# A helical minibinder on the surface of AdhR

## The starting design

The starting design is an 82-residue minibinder that rests on two patches of its target, the HTH-type transcriptional regulator AdhR from Rhodobacterales.

Target sequence: MKIAEAAAESDLSADTIRFYEREGLVGPIARSPDGHRAFSAKDLRWLRLFERLRSTGMPLNEMRRYAELARSGDATLALRKAMLVRHQHRLEHQQSRINACRTLIEEKIVLYTQQEEQSQKEQLP

Starting binder: SAEELERLFELYEAAARAFKDYQFWDGTPYEPRARRALERALRRLAEGLGLDADGIIRAFFEGDEFQQVDIISNLLMEILSR

Backbone model:
Amino acid sequence: MKIAEAAAESDLSADTIRFYEREGLVGPIARSPDGHRAFSAKDLRWLRLFERLRSTGMPLNEMRRYAELARSGDATLALRKAMLVRHQHRLEHQQSRINACRTLIEEKIVLYTQQEEQSQKEQLP
Amino acid sequence: SAEELERLFELYEAAARAFKDYQFWDGTPYEPRARRALERALRRLAEGLGLDADGIIRAFFEGDEFQQVDIISNLLMEILSR
Repeated sequence: MKIAEAAAESDLSADTIRFYEREGLVGPIARSPDGHRAFSAKDLRWLRLFERLRSTGMPLNEMRRYAELARSGDATLALRKAMLVRHQHRLEHQQSRINACRTLIEEKIVLYTQQEEQSQKEQLP
Repeated sequence: SAEELERLFELYEAAARAFKDYQFWDGTPYEPRARRALERALRRLAEGLGLDADGIIRAFFEGDEFQQVDIISNLLMEILSR
């Protein structure tokens, strides 16, 4: 799979994919005889993982560390688990803040609905 | 006014984007640039809300990552409360 197809499959730009390879998050990516990158299904799974970690707030240095530990095999399993548990806590915290915002918005929607109903009653013949 | 709220939401969105960049570059040579951009965005938002910008910026950068998320969230809640 060439980089354009990998970008389409992962919903990433080609520049982002090159950046992730350069930073050691994926790869090194195999090359076809013509010198183009040839992405495997495993490569795509790594690209999607790191995009999700980045978009939810994992720092680049932590992503690099996680990728390095993963390449070292099962000896680093406990360390990699600890990194994911820390990120899980970040996600839980983000969800808590989103839920607080949702609650406030729901309260305002109820209030505005009541105001619309009152205005409609006052204007009906 | 609706125009004032629209401006405040634009300032919030700029601060939220700068915060994501700051989180991403944390611990790299690009952090100081990302920090300065975030500080500018936080200042504009806090001033637009009539809050103590220096105090908010200080609390933000002295806080841990969870306190930083809380401060950003609380600024959004401040807009939504108007």

At one patch, binder Phe24 and Trp25, in helix 1, meet a largely hydrophobic surface around target Phe19 and Leu60. At the other, binder helix 4 lies along a target helix that presents Arg90, His93 and Arg97, then Ala100, Leu104 and Ile105.

All structures and effects here are computed rather than measured, by comparing predicted interfaces. Each variant carries edits to the binder and is judged against the template, the best design up to that point.

## The aromatic contacts of helices 1 and 4

The first edit is F24W. Binder Phe24 sits against target Phe19, Arg54, Leu60 and Met63, and its backbone hydrogen-bonds to that of Leu60. The modelled interaction stays about the same, so the template stands. Tryptophan keeps these contacts and reaches target Pro59, but binder Trp25 loses Phe19, perhaps offsetting any gain.

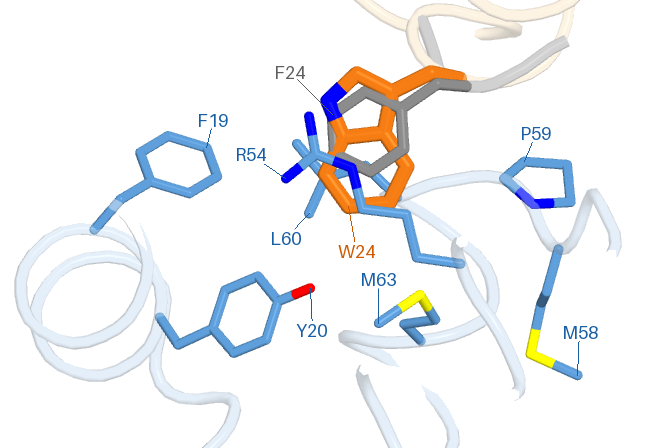
F24W near target Phe19, Pro59 and Leu60, with the old side chain gray, the new one orange and target residues blue. Dashes in these pictures mark polar contacts in a single prediction; a bond that most other predictions lack is treated as absent in the text.

Next come F66Y and S73F. Binder Phe66 contacts target His89, Arg90 and His93, while Ser73 hydrogen-bonds to target Arg97. The modelled interaction gets stronger, and this variant becomes the template. Tyr66 retains the packing and backbone hydrogen bond with His93. Phe73 gives up serine's hydrogen bond but covers target Arg97, Ile98 and Cys101, and binder Leu76 and Leu80 now touch Cys101 too. Added nonpolar packing is a plausible cause, though the two edits are not separated here.

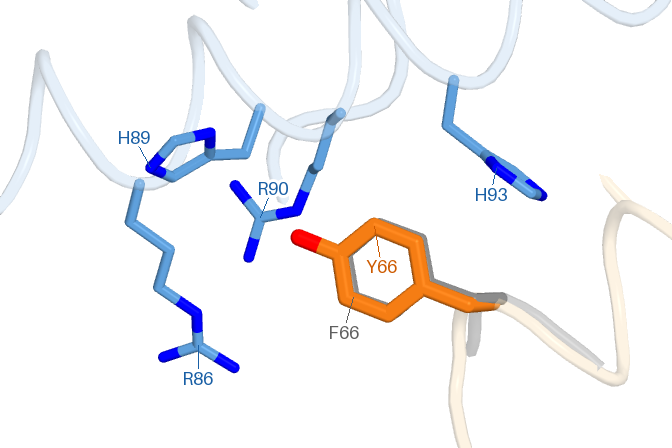
F66Y beside target His89, Arg90 and His93.

F24W is tried again on this template, where Phe24 contacts target Phe19, Arg54 and Leu60. By the model, binding is about as likely as before, and phenylalanine stays. The larger ring adds target Pro59 and Met63, so the site seems to have spare room without rewarding its use.

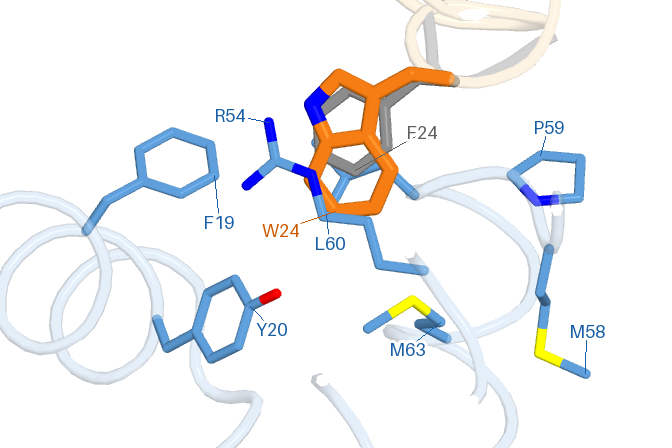
F24W among target Phe19, Arg54, Pro59, Leu60 and Met63.

## Helix 4 and the Phe19 patch

D70A is paired with L80I. Binder Asp70 hydrogen-bonds to target His93 and forms a salt bridge with Arg97; Leu80 rests on target Cys101, Leu104 and Ile105. This variant is far less likely to bind, by the model, and is dropped. No reliable placement emerges, so its contacts cannot be read. Alanine can make neither of aspartate's side-chain bonds, which makes D70A the likelier cause.

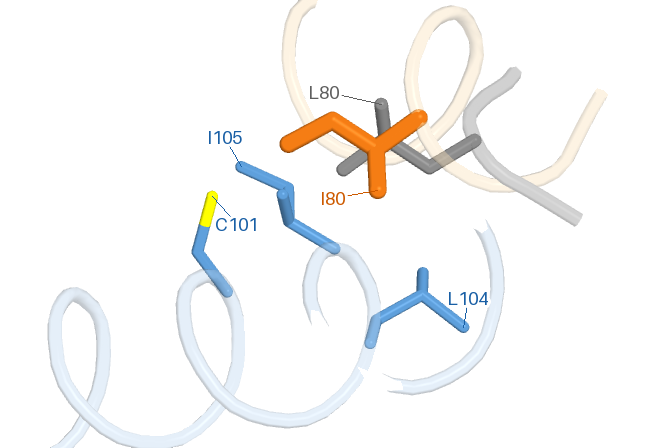
L80I beside target Cys101, Leu104 and Ile105.

Another variant combines N74D, L80V and R82S. Binder Asn74 hydrogen-bonds to target Arg97, Leu80 lies on the Cys101 patch, and Arg82 only grazes target Lys108. Predicted binding hardly moves, and the edits are not kept. Asp74 forms a salt bridge with Arg97, while Val80 holds Leu104 and Ile105 but, along with binder Phe73, loses Cys101. The changes may cancel, or each may matter little.

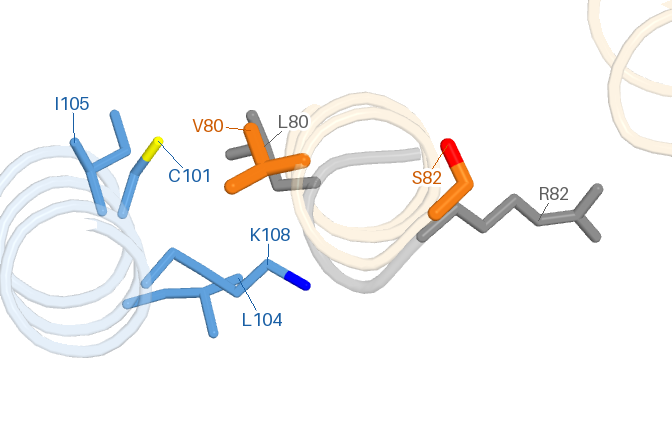
L80V and R82S near target Cys101, Leu104, Ile105 and Lys108.

F24Y adds a hydroxyl to the ring that contacts target Phe19, Arg54 and Leu60. The modelled interaction gets weaker, so Phe24 remains. Tyr24 keeps the backbone hydrogen bond but loses Phe19, and binder Leu80 slips off target Cys101. Since the larger tryptophan fits, the trouble is probably a polar tip on a hydrophobic surface rather than bulk.

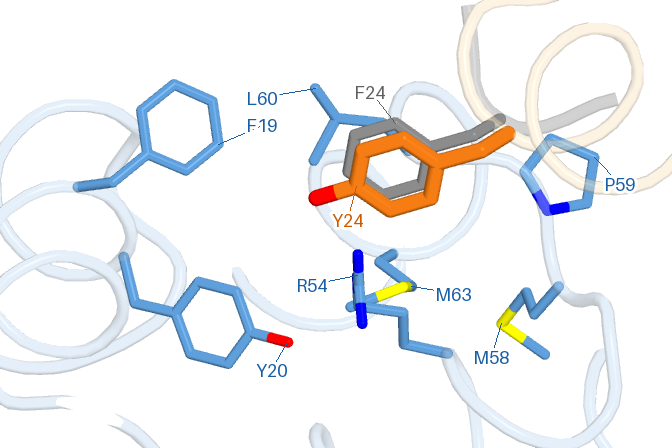
F24Y near target Phe19, Arg54 and Leu60.

Y12Q and M77K follow. Binder Tyr12 has no lasting contact with the target, whereas Met77 lies over target Ala100, Cys101 and Leu104. The model finds little difference, and the template is retained. Lys77 loses that packing and brings a positive charge near target Arg97, while binder Phe73 loses Cys101. These contacts do not explain why the pair is tolerated.

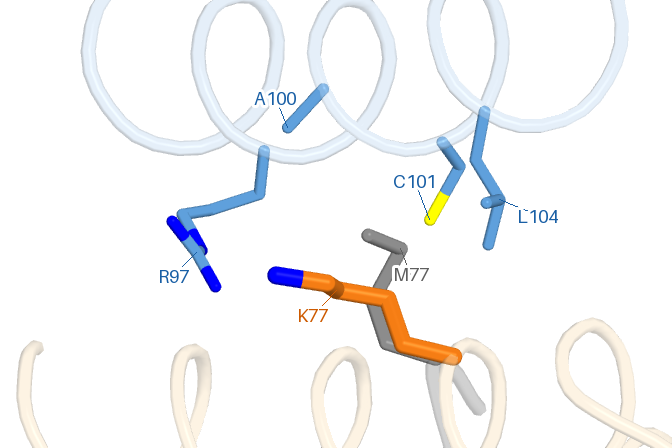
M77K near target Arg97, Ala100, Cys101 and Leu104.

K20H comes with D70Y. Binder Lys20 brushes target Ser55, and Asp70 bonds to target His93 and Arg97. Binding becomes much less likely, by the model, and both edits are discarded. The binder again has no dependable position on the target. Both variants that replace Asp70 behave this way, suggesting that its carboxylate matters, although neither changes it alone.

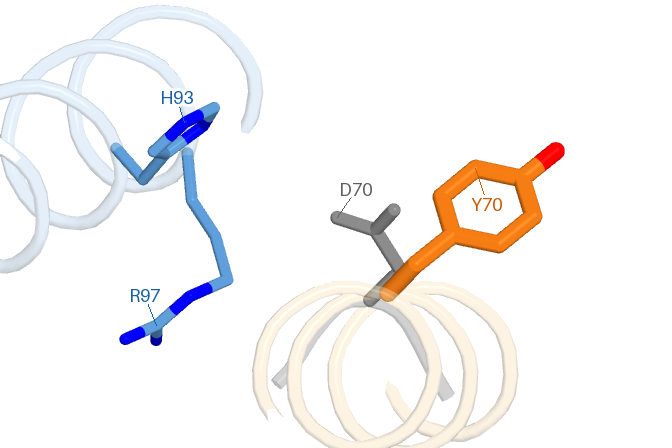
D70Y beside target His93 and Arg97.

## The rim of the interface

Q23K, T28S and S81W alter binder residues that make only glancing contact: Gln23 with target Gly57 and Pro59, Thr28 with Asn61 and Arg64, and Ser81 with Leu104 and Lys108. The modelled interaction weakens sharply, leaving the template in place. Lys23 and Ser28 remain marginal, and Trp81 settles against Leu104. Nothing in these contacts accounts for so large a loss, and no single edit can be blamed.

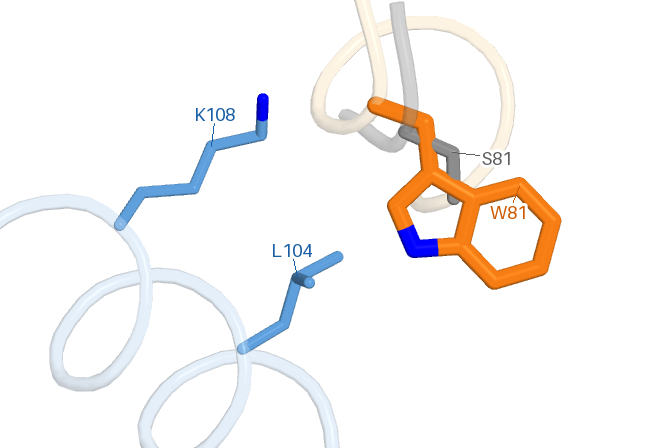
S81W near target Leu104 and Lys108.

D26S changes the loop after helix 1, where binder Asp26 has a backbone hydrogen bond with target Asn61. By the model, this variant is more likely to bind, and it becomes the template. Ser26 only skims target Pro59 and Asn61, and binder Leu80 loses target Leu104, so added contact is not the explanation. A small, neutral residue may simply sit more easily in this loop.

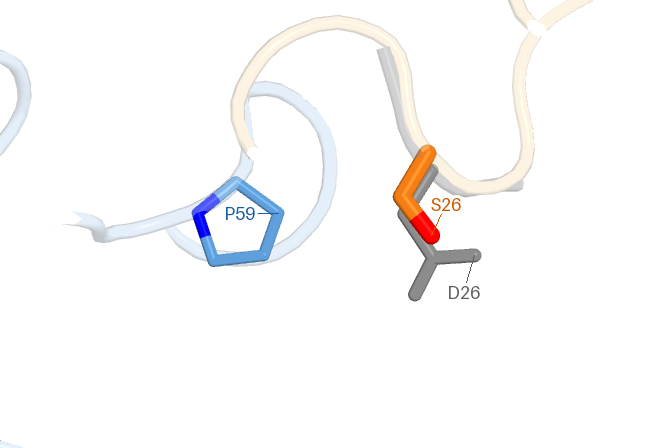
D26S beside target Pro59.

## The polar stretch of helix 4

N74D is now made alone, at the asparagine that hydrogen-bonds to target Arg97. The modelled interaction is essentially unchanged, and Asn74 stays. Asp74 does form a salt bridge, but binder Asp70 already pairs with that arginine, so a second acid may add little.

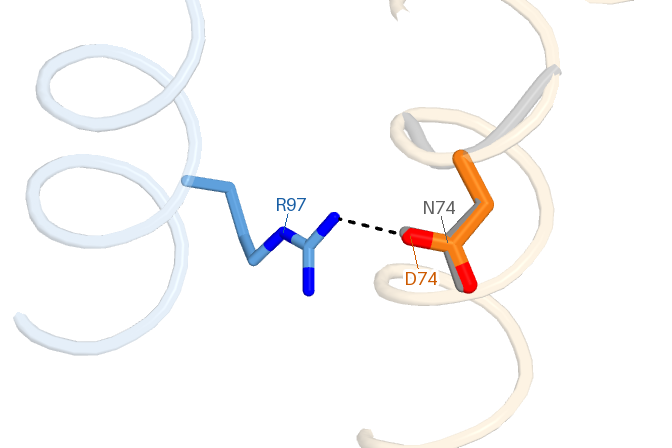
N74D beside target Arg97.

Y66H replaces the tyrosine that lies against target His93 and shares a backbone hydrogen bond with it. The result is a far weaker modelled interaction, so tyrosine is kept. His66 still touches His93, but the hydrogen bond is gone. The smaller, more polar ring may seat this end of the helix less well.

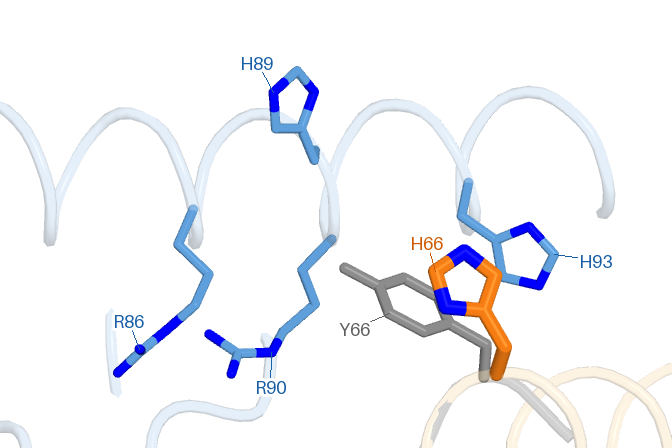
Y66H near target Arg90 and His93.

K20Q, Y66F and L80E are made together. Binder Lys20 grazes target Ser55, Tyr66 engages target His93, and Leu80 touches target Cys101 and Ile105. The model makes this variant much less likely to bind, and it is set aside. Gln20 stays peripheral, and Phe66 keeps the His93 contacts while adding target Arg90. Glu80 places a charge against target Leu104 and Ile105, a plausible cost, though losing the tyrosine hydroxyl could also contribute.

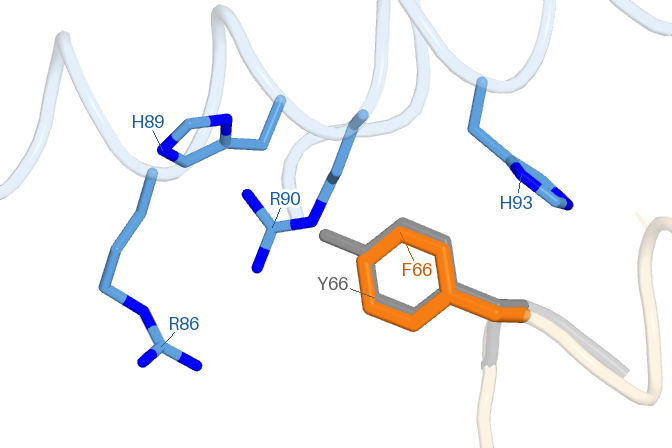
Y66F near target Arg90 and His93.

## Helix 1, its loop and the ends of helix 4

Y12Q returns alongside K20L and G48A. Binder Tyr12 and Gly48 make no steady target contact, and Lys20 just reaches target Ser55. A stronger modelled interaction results, and all three edits enter the template. Leu20 lightly touches target Arg54 through Gly57, and binder Gln23 now packs against Gly57. Leucine may suit this edge better than a positive lysine near Arg54, and alanine may steady binder helix 2, but credit cannot be divided.

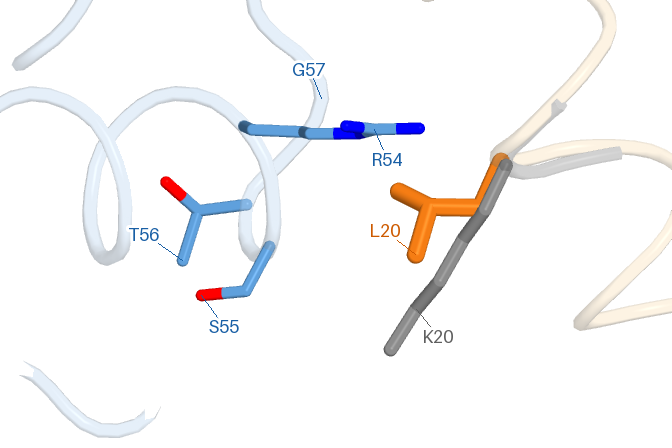
K20L along target Arg54, Ser55, Thr56 and Gly57.

L80I is next made alone, where Leu80 contacts target Cys101, Leu104 and Ile105. Predicted binding holds level, and leucine stays. Isoleucine keeps the same partners, and binder Ser81 gains a backbone hydrogen bond with target Lys108. This tolerance points further to D70A as the cause of the earlier loss, although the template has since changed.

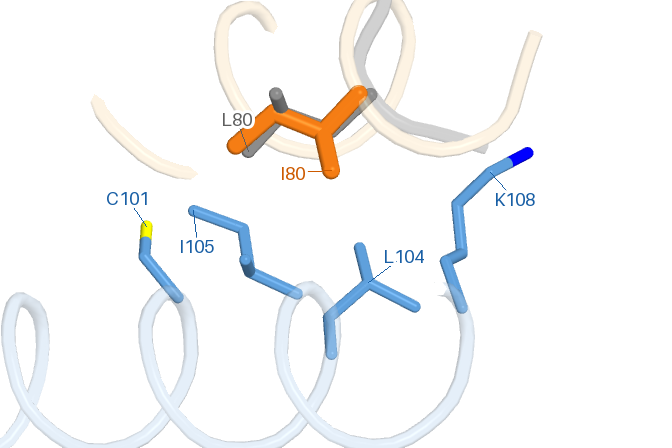
L80I near target Cys101, Leu104, Ile105 and Lys108.

G27H, T28N and Y66Q form one variant. Binder Gly27 has a backbone hydrogen bond with target Asn61, Thr28 brushes that residue, and Tyr66 engages target His93. The modelled interaction gets much weaker, and none of the edits is adopted. His27 preserves its bond and Asn28 remains marginal, while Gln66 touches His93 without the hydrogen bond. The resemblance to Y66H implicates position 66, though the loop edits may share responsibility.

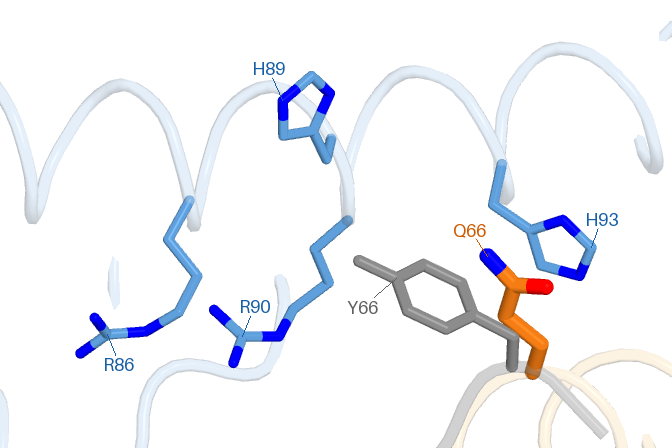
Y66Q near target Arg90 and His93.

## The surface around Ile98 and Cys101

F73A removes the binder ring that covers target Arg97, Ile98 and Cys101. Binding is less likely, by the model, so Phe73 stays. Alanine reaches only Arg97. This single edit shows that the ring contributes to the prediction, probably through nonpolar packing that extends to Ile98, since earlier variants lose its Cys101 contact with little effect.

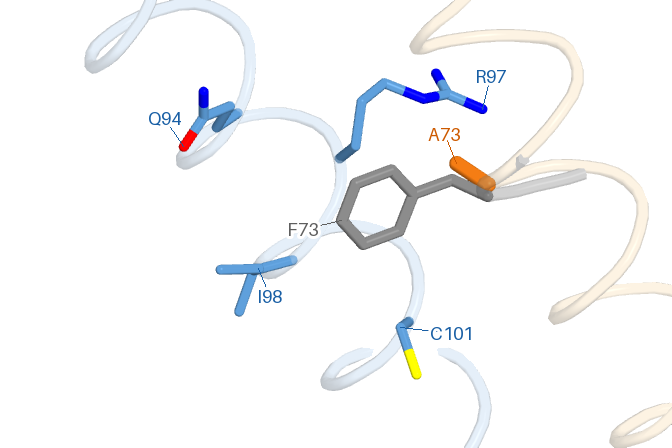
F73A near target Arg97, Ile98 and Cys101.

F73L is combined with L80Q, changing that ring and the leucine on target Cys101, Leu104 and Ile105. The modelled interaction is far weaker, and the template holds. Leu73 touches only Arg97 and Gln80 only Ile105; binder Leu76 also loses Cys101, and Met77 loses target Ala100. Together, a shorter side chain and a polar one appear to loosen this whole hydrophobic stretch.

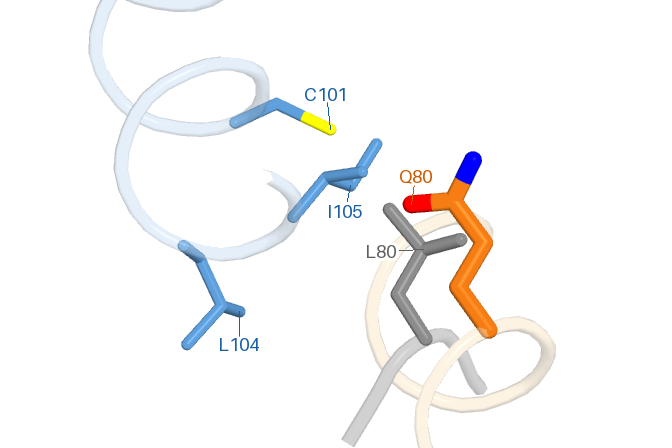
L80Q near target Cys101, Leu104 and Ile105.

Q23L accompanies F73A. Binder Gln23 rests on target Gly57, and Phe73 spans target Arg97, Ile98 and Cys101. The modelled interaction weakens, and neither edit is kept. Leu23 maintains the Gly57 contact, while Ala73 again reaches only Arg97. The outcome resembles F73A alone, so Q23L seems to offer no rescue.

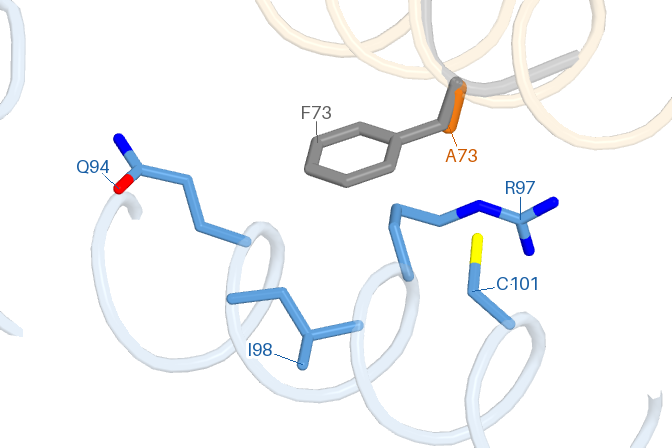
F73A beside target Arg97, Ile98 and Cys101.

## What AdhR wants from a binder

The best design carries Y12Q, K20L, D26S, G48A, F66Y and S73F. It has a confidently predicted interface and, by the model, is far more likely to bind than the starting design.

Final binder: SAEELERLFELQEAAARAFLDYQFWSGTPYEPRARRALERALRRLAEALGLDADGIIRAFFEGDEYQQVDIIFNLLMEILSR

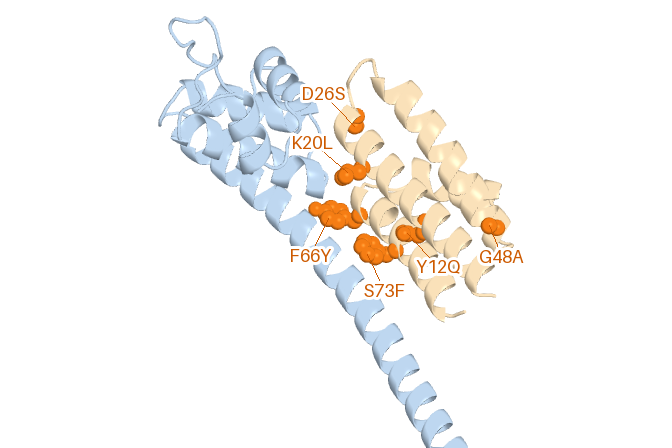
The final complex, with the target pale blue, the binder pale orange and side chains that differ from the start as orange spheres.

At the target's Phe19 and Leu60 patch, the predictions favor phenylalanine or tryptophan at binder position 24, beside Trp25, and disfavor tyrosine. They prefer serine to aspartate at 26, while Leu20 is supported only as part of a group of edits.

Along helix 4, they favor tyrosine at 66 against target His93, aspartate at 70 bridging His93 and Arg97, and phenylalanine at 73 reaching Ile98 and Cys101. Position 74 accepts asparagine or aspartate, and position 80 suits an aliphatic side chain against target Leu104 and Ile105.

The clearest changes to avoid are histidine at 66, tyrosine at 24 and alanine at 73, each of which weakens the modelled interaction alone. Combined edits also warn against replacing Asp70, putting glutamine at 66, or placing a polar or charged side chain at 80.